# Nanobody mutations against a DUF86 domain-containing protein

A single lysine stands among the methionine, leucine and valine side chains of a largely helical site on the target, a DUF86 domain-containing protein from Actinomycetes. Binding was never measured, and every structure and effect described here came from structure prediction.

Target sequence: MSISDRDRATLQDILAFGREAEDLVSRGRSTYDSDVMLQRAAQMICLSLGEAAKRLSDEVMQAHPGIRFRMMVALRDKVAHGYQILDTQVIWDTIATAVPADIAKVRNLL

Starting nanobody: QVQLVESGGGLVQAGGSLRLSCAASESIFDTYNMGWFRQAPGPEREFVATILLIPGLIYYRNSVKGRFTISRDNAKNTVYLQMNNMKPEDTAVYYCAAYSGLSRRPFDGSAYWGQGTQVTVSS

The two are predicted to dock like this:
């Protein structure tokens, strides 16, 4: 089963956002807690991952059930439509503990 | 339309235990975070425990850590709150919520709420 050019480009975007998350996490939790710009960048990375995952075809998602694309779509937080209160602990836990496993699986796909 | 029904509330002595259940009318665990909130006399519902859609992300209010445990049974569309070593300050109406977002609490009117179950802890 070949991956379309559009889906391949989208998967590459997901990997790029994954590298940004890894970079941010490598700066450490203490730095993240004290830097509002890093906190907003982490939120933006989560939204970007979710938006990219929404662009993937159903074909790719169904062909690779071991990759949790539905969880990636859920990273697109509806916070941008609500009170805009940033839950910085949940966002950190997301990019530091949840995202890396799925990014590794996407990397192995390509 | 998601409907949430809480049960398991009641009167318990200080130091006792209760288990709350929240049954959802349809399968929601691949779509929503699930949480327990409570309201004593006063204007706000306070966060108690939340199990997020993202696996492994579970959060507790500090005052209940080590005493309360949130869990879920996907086959039964049910979320539980096991409350141990209960204290009079745990007295409240407990509400189950289903909501989206990367947060320990719902944003504005996008959440589904149950009708609540009274928990009373006597000394």
């Amino acid at each position: 089963m070949s991956i379309s050019d559009r889906d391949r480009a989208t998967l590459q975007d997901i990997l790029a956002f994954g590298r940004e998350a890894e970079d941010l996490v490598s700066r450490g939790r203490s730095t993240y807690d004290s830097d509002v710009m890093l906190q907003r960048a982490a939120q933006m990375i989560c939204l970007s991952l979710g938006e990219a995952a929404k662009r993937l075809s159903d074909e790719v998602m169904q062909a690779h059930p071991g990759i949790r694309f539905r969880m990636m779509v859920a990273l697109r937080d509806k916070v941008a439509h609500g009170y805009q209160i940033l839950d910085t602990q949940v966002i950190w836990d997301t990019i530091a503990t949840a995202v890396p496993a799925d990014i590794a699986k996407v990397r192995n796909l390509l | 339309q998601v409907q949430l029904v809480e049960s398991g509330g009641g009167l318990v002595q200080a130091g006792g235990s209760l288990r709350l259940s929240c049954a959802a009318s349809e399968s929601i665990f691949d779509t929503y975070n699930m949480g327990w909130f409570r309201q004593a006399p006063g204007p706000e519902r306070e966060f108690v425990a939340t199990i997020l859609l993202i696996p492994g992300l579970i959060y507790y209010r500090n005052s209940v850590k080590g005493r309360f445990t949130i869990s879920r049974d996907n086959a039964k569309n049910t979320v539980y709150l096991q409350m141990n070593n209960m204290k009079p300050e745990d007295t409240a109406v407990y509400y189950c919520a289903a909501y989206s977002g990367l947060s320990r609490r719902p944003f504005d009117g996008s959440a589904y709420w149950g009708q609540g179950t009274q928990v009373t802890v006597s000394s």

Residues are numbered sequentially along each chain, without an antibody numbering scheme. In the starting model, the binder's CDR2 laid Leu52, Ile54, Leu57 and Tyr59 against the target helices bearing Met71, Leu75, Val90 and Asp93. In CDR3, Leu102 met target Cys46, Arg104 paired with target Asp87, and Phe107 rested on target Ile85. Each variant was compared with the parent sequence, meaning the best design up to that point.

## Ile54 to Phe

Changing Ile54 to Phe in CDR2 left predicted binding about the same. The isoleucine had touched target Met71 and Leu75; the ring kept Met71 but exchanged Leu75 for Ala74, while binder Pro55 settled against target Thr94 and Ala98. These nonpolar gains and losses may have cancelled, and the parent was retained.

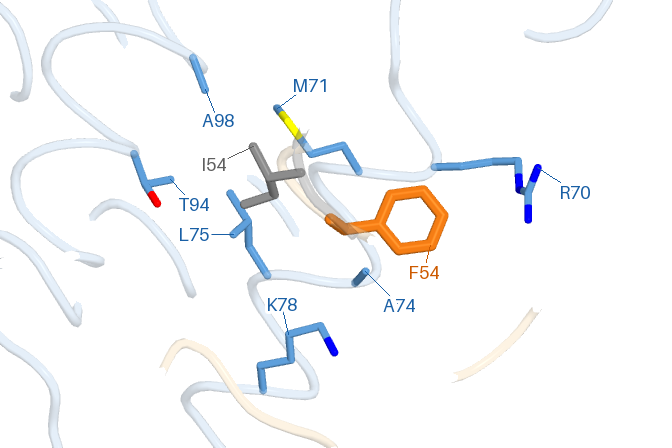
Ile54 to Phe near target Met71, Ala74 and Leu75, with the old side chain gray, the new one orange and target residues blue. Each close-up shows one of several predicted models, with close polar atoms joined by dashes; only those that persist from model to model count as bonds in the text.

## Phe107 to Pro

With Phe107 changed to Pro in CDR3, the modelled interface improved. The phenylalanine had leaned on target Ile85, whereas proline made no lasting contact. The pose shifted: binder Ile54 gained target Ala74 and Pro55 gained Thr94 and Ala98, although Arg104 left Val90. A smaller, stiffer residue may have let the nanobody seat differently. This variant became the parent sequence.

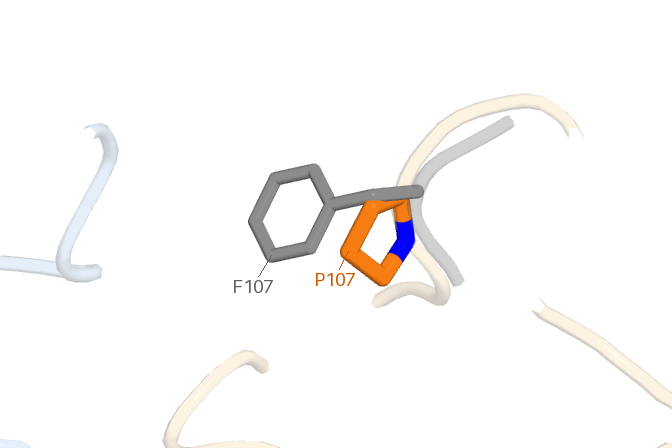
Phe107 to Pro, with the old binder laid onto the new pose and no target residue near enough to draw.

## Gly101 to Arg

Gly101 to Arg, also in CDR3, was disfavored by the calculation. Glycine had grazed target Lys78, and arginine only brushed Ile85. Binder Ser100 gained a backbone hydrogen bond to Lys78, but Leu102 lost target Leu75. The bulky side chain may have disturbed the loop, and the mutation was dropped.

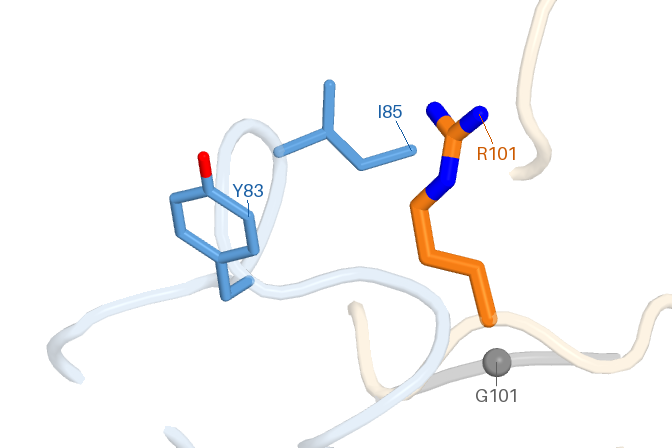
Gly101 to Arg beside target Tyr83 and Ile85.

## Ile54 to Phe on the Pro107 background

Ile54 to Phe, repeated on the new parent, was predicted to bind more weakly. Isoleucine now spanned target Met71, Ala74 and Leu75, so the ring gave up Leu75 and gained nothing. Its earlier compensations were already present in this parent, which probably explains the different result. Ile54 stayed.

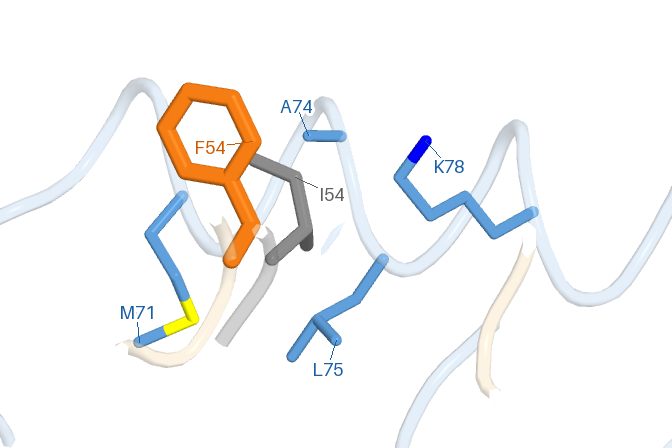
Ile54 to Phe among target Met71, Ala74, Leu75 and Lys78.

## Tyr59 to Phe

The modelled interface deteriorated sharply when Tyr59 in CDR2 was changed to Phe. Tyrosine had lain against target Gln89, Val90 and Asp93 and hydrogen-bonded to Asp93. The variant could not be placed reliably and was discarded. Since only the hydroxyl was removed, that hydrogen bond appeared to be an important anchor.

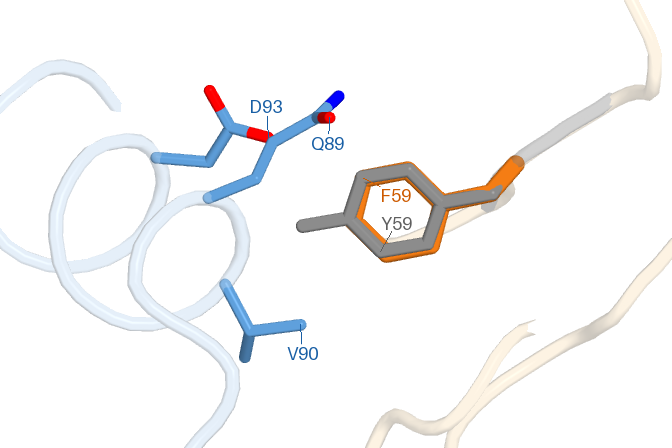
Tyr59 to Phe, laid onto the parent's pose beside target Gln89, Val90 and Asp93.

## Arg104 to Tyr

Arg104 to Tyr in CDR3 weakened predicted binding. Arginine had formed a salt bridge and a backbone hydrogen bond with target Asp87, and both touched and hydrogen-bonded to Gln89. The uncharged tyrosine merely skimmed these residues and Val90. A new contact between binder Pro107 and target Ile85 apparently could not replace that polar network, so Arg104 was kept.

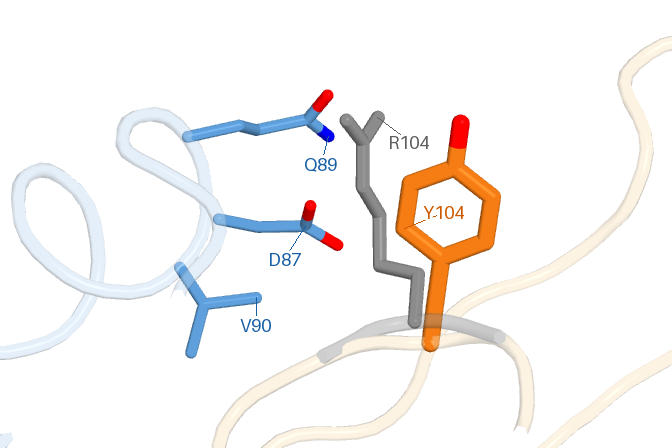
Arg104 to Tyr near target Asp87, Gln89 and Val90.

## Ser103 to Tyr

The calculation was essentially indifferent to Ser103 to Tyr in CDR3. Serine had sat at the fringe of target Asp87 and Val90. Tyrosine reached Leu86, but binder Leu102 lost its backbone-to-backbone hydrogen bond with Asp87. The added packing may have just offset that loss, and the parent stood.

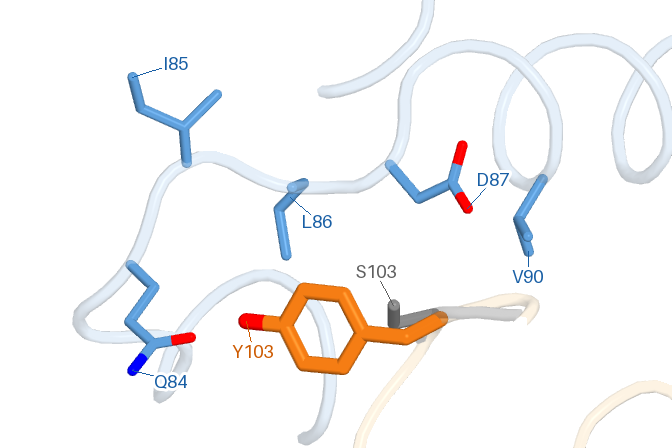
Ser103 to Tyr near target Leu86, Asp87 and Val90.

## Leu102 to Lys

Leu102 to Lys in CDR3 was predicted to bind far more weakly. In the parent, leucine nestled against target Leu75, Lys78 and Val90, with its backbone bonded to that of Asp87. The variant had no dependable placement and was rejected. A positive charge was probably costly in such greasy surroundings, especially beside the target's own lysine.

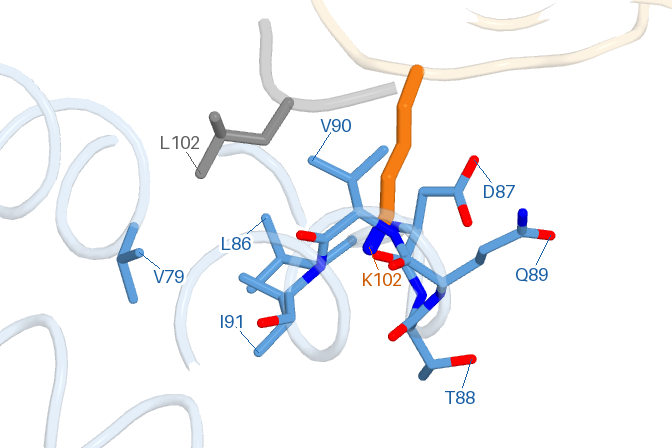
Leu102 to Lys, laid onto the parent's pose near target Leu86, Asp87, Val90 and Ile91.

## Tyr59 to Gly

The calculation strongly disfavored Tyr59 to Gly. Glycine could supply neither the ring that met target Gln89 and Val90 nor the hydroxyl that bonded to Asp93, and the complex became too uncertain to interpret. As with phenylalanine, a hydrogen-bonding side chain was missing. Tyr59 remained.

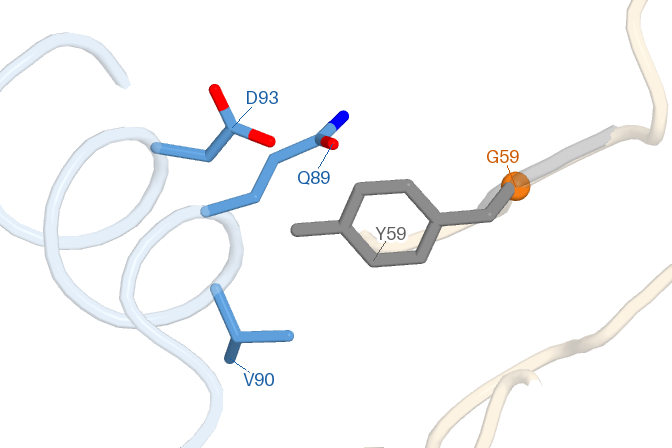
Tyr59 to Gly, laid onto the parent's pose beside target Gln89, Val90 and Asp93.

## Pro55 to Asp

For Pro55 to Asp in CDR2, the modelled interface deteriorated severely. Proline had fitted against target Met71, Thr94 and Ala98, while the variant yielded no trustworthy arrangement. A carboxylate likely suited this mostly nonpolar patch poorly, and removing proline may also have loosened the loop. The mutation was not kept.

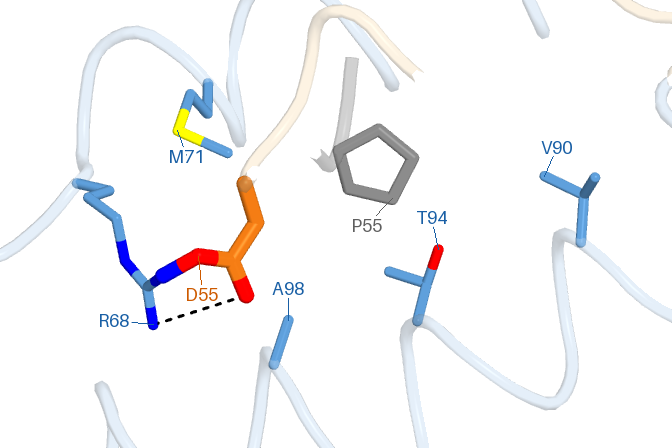
Pro55 to Asp near target Arg68, Met71, Thr94 and Ala98.

## Pro55 to Trp

Pro55 to Trp was predicted to bind more weakly than the parent. Tryptophan preserved the contacts with target Met71, Thr94 and Ala98, extended to Arg68, Met72, Leu75 and Val99, and hydrogen-bonded to the target's Asp102. This broader footprint does not explain the result. Proline's compact shape or backbone restraint may have mattered more, and it was retained.

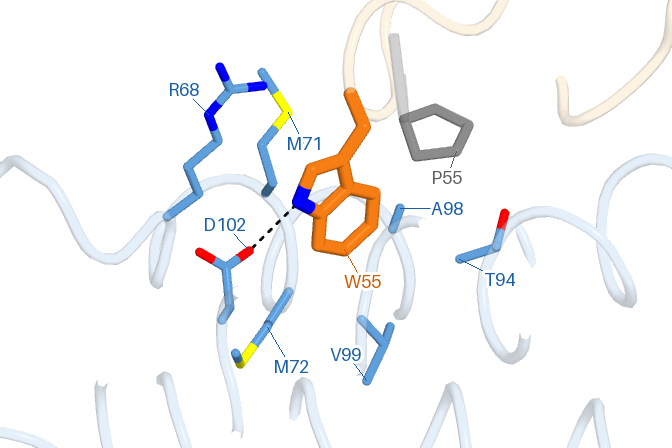
Pro55 to Trp among target Arg68, Met71, Met72, Thr94, Ala98 and Asp102.

## Ser100 to Asp

Ser100 to Asp in CDR3 was predicted to bind more tightly. Serine had only just reached target Lys78, whereas aspartate formed a salt bridge with it. Binder Pro107 also came to rest on target Ile85. Giving the lysine an oppositely charged partner was the likely benefit, and this variant became the parent sequence.

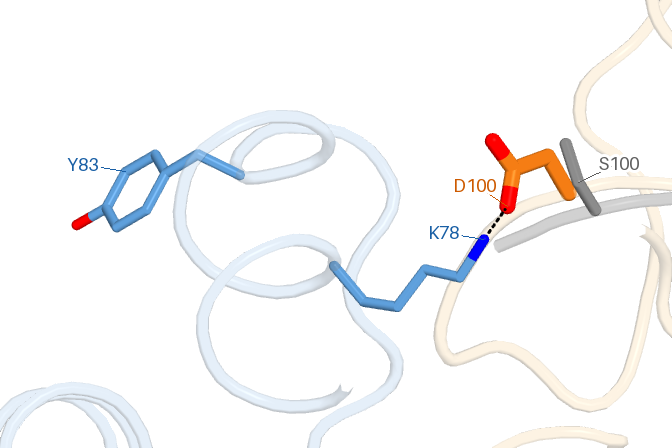
Ser100 to Asp beside target Lys78 and Tyr83.

## Asp108 to Gly

Changing Asp108 to Gly in CDR3 made no appreciable difference to the modelled interface. Neither residue held a persistent contact with the target, so this charge seemed to contribute little to recognition. The parent was unchanged.

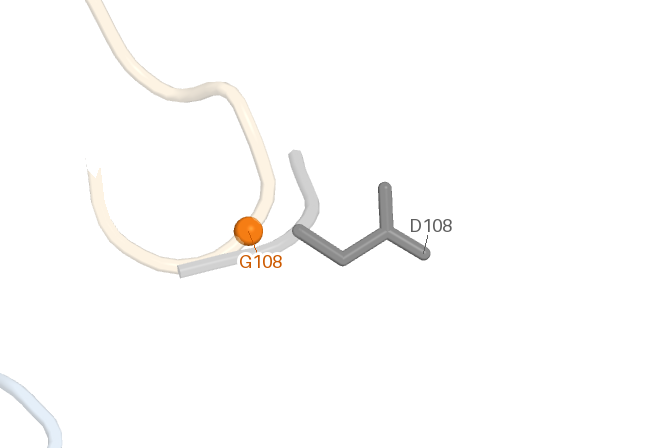
Asp108 to Gly, with no target residue near enough to draw.

## Tyr59 to His

Tyr59 to His weakened predicted binding, though less drastically than Phe or Gly had. Histidine kept the hydrogen bond to target Asp93 but lost tyrosine's packing against Val90 and Asp93, and binder Pro55 slipped off target Met71. Together, these substitutions suggested that the hydrogen bond secured the pose and the larger ring improved the fit. Tyr59 was kept.

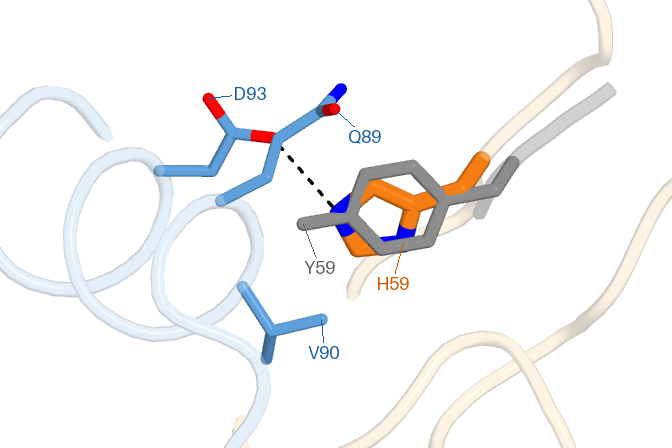
Tyr59 to His beside target Gln89, Val90 and Asp93.

## Thr31 to Asp

In CDR1, Thr31 to Asp was disfavored by the calculation. Threonine had lightly touched target Lys78; aspartate made a backbone hydrogen bond to it but no salt bridge. Meanwhile, binder Ile54 lost target Ala74 and Lys78, and Pro55 lost its backbone hydrogen bond to target Arg68. With Lys78 already paired, another acid may have offered too little to offset these CDR2 losses. It was dropped.

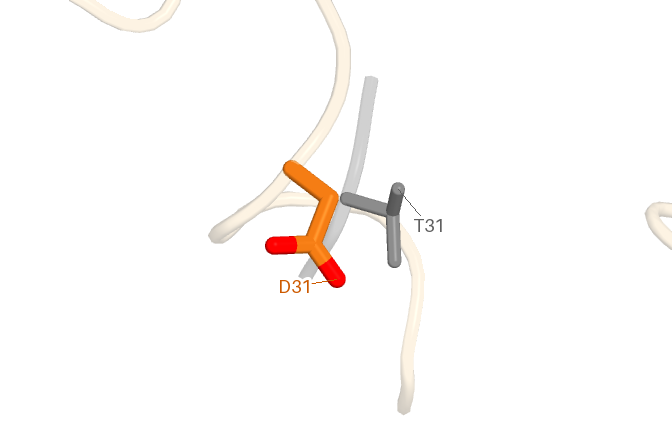
Thr31 to Asp, with no target residue near enough to draw.

## Leu52 to Ile

The calculation favored Leu52 to Ile in CDR2. Leucine had pressed against target Val90, while isoleucine made only glancing contact, so the contacts do not account for the gain. Branching closer to the backbone might have steadied the loop. The mutation was carried forward.

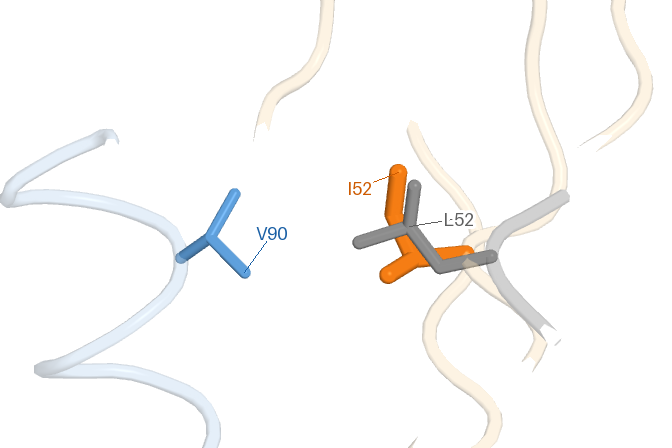
Leu52 to Ile beside target Val90.

## The resulting design

The best design combined Phe107 to Pro, Ser100 to Asp and Leu52 to Ile. It was predicted to bind far more tightly than the starting nanobody, with a confidently modelled interface.

Final nanobody: QVQLVESGGGLVQAGGSLRLSCAASESIFDTYNMGWFRQAPGPEREFVATIILIPGLIYYRNSVKGRFTISRDNAKNTVYLQMNNMKPEDTAVYYCAAYDGLSRRPPDGSAYWGQGTQVTVSS

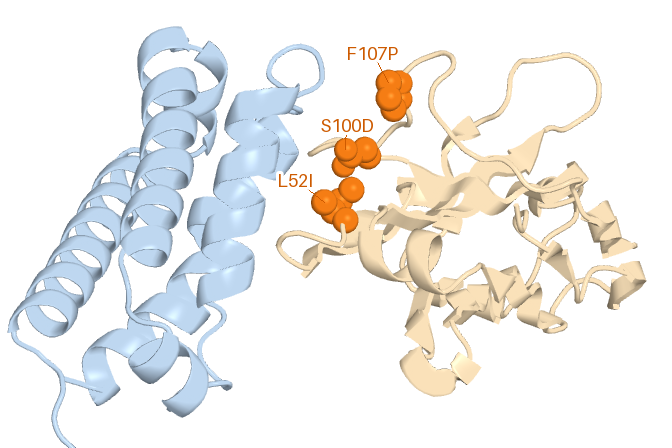
The final complex, with the target pale blue, the binder pale orange and side chains that differ from the start as orange spheres.

## What the target wants from a binder

The predictions favored compact nonpolar side chains against the helices. Binder Ile54 covered target Met71, Ala74, Leu75 and Lys78. Pro55 fitted against target Met71, Thr94 and Ala98, with its backbone bonded to Arg68. Leu102 sat among target Leu75, Lys78, Leu86, Val90 and Ile91 and bonded to the backbone of Asp87.

Around that core, the models favored specific polar partners: binder Tyr59 as a hydrogen-bonding aromatic for target Asp93, Arg104 as a positive charge for target Asp87 and a donor to Gln89, and Asp100 as an acid for target Lys78. Binder Pro107 and Ile52 were also preferred, possibly for their effects on loop shape.

The calculation most strongly disfavored Asp at binder position 55, Lys at 102 and loss of the hydrogen-bonding group at 59. It also weighed against large aromatics at 54 and 55 in the shifted pose, His at 59, Arg at 101, Tyr at 104 and Asp at 31. Positions 103 and 108 tolerated the substitutions tried, and a larger contact area did not by itself improve predicted binding.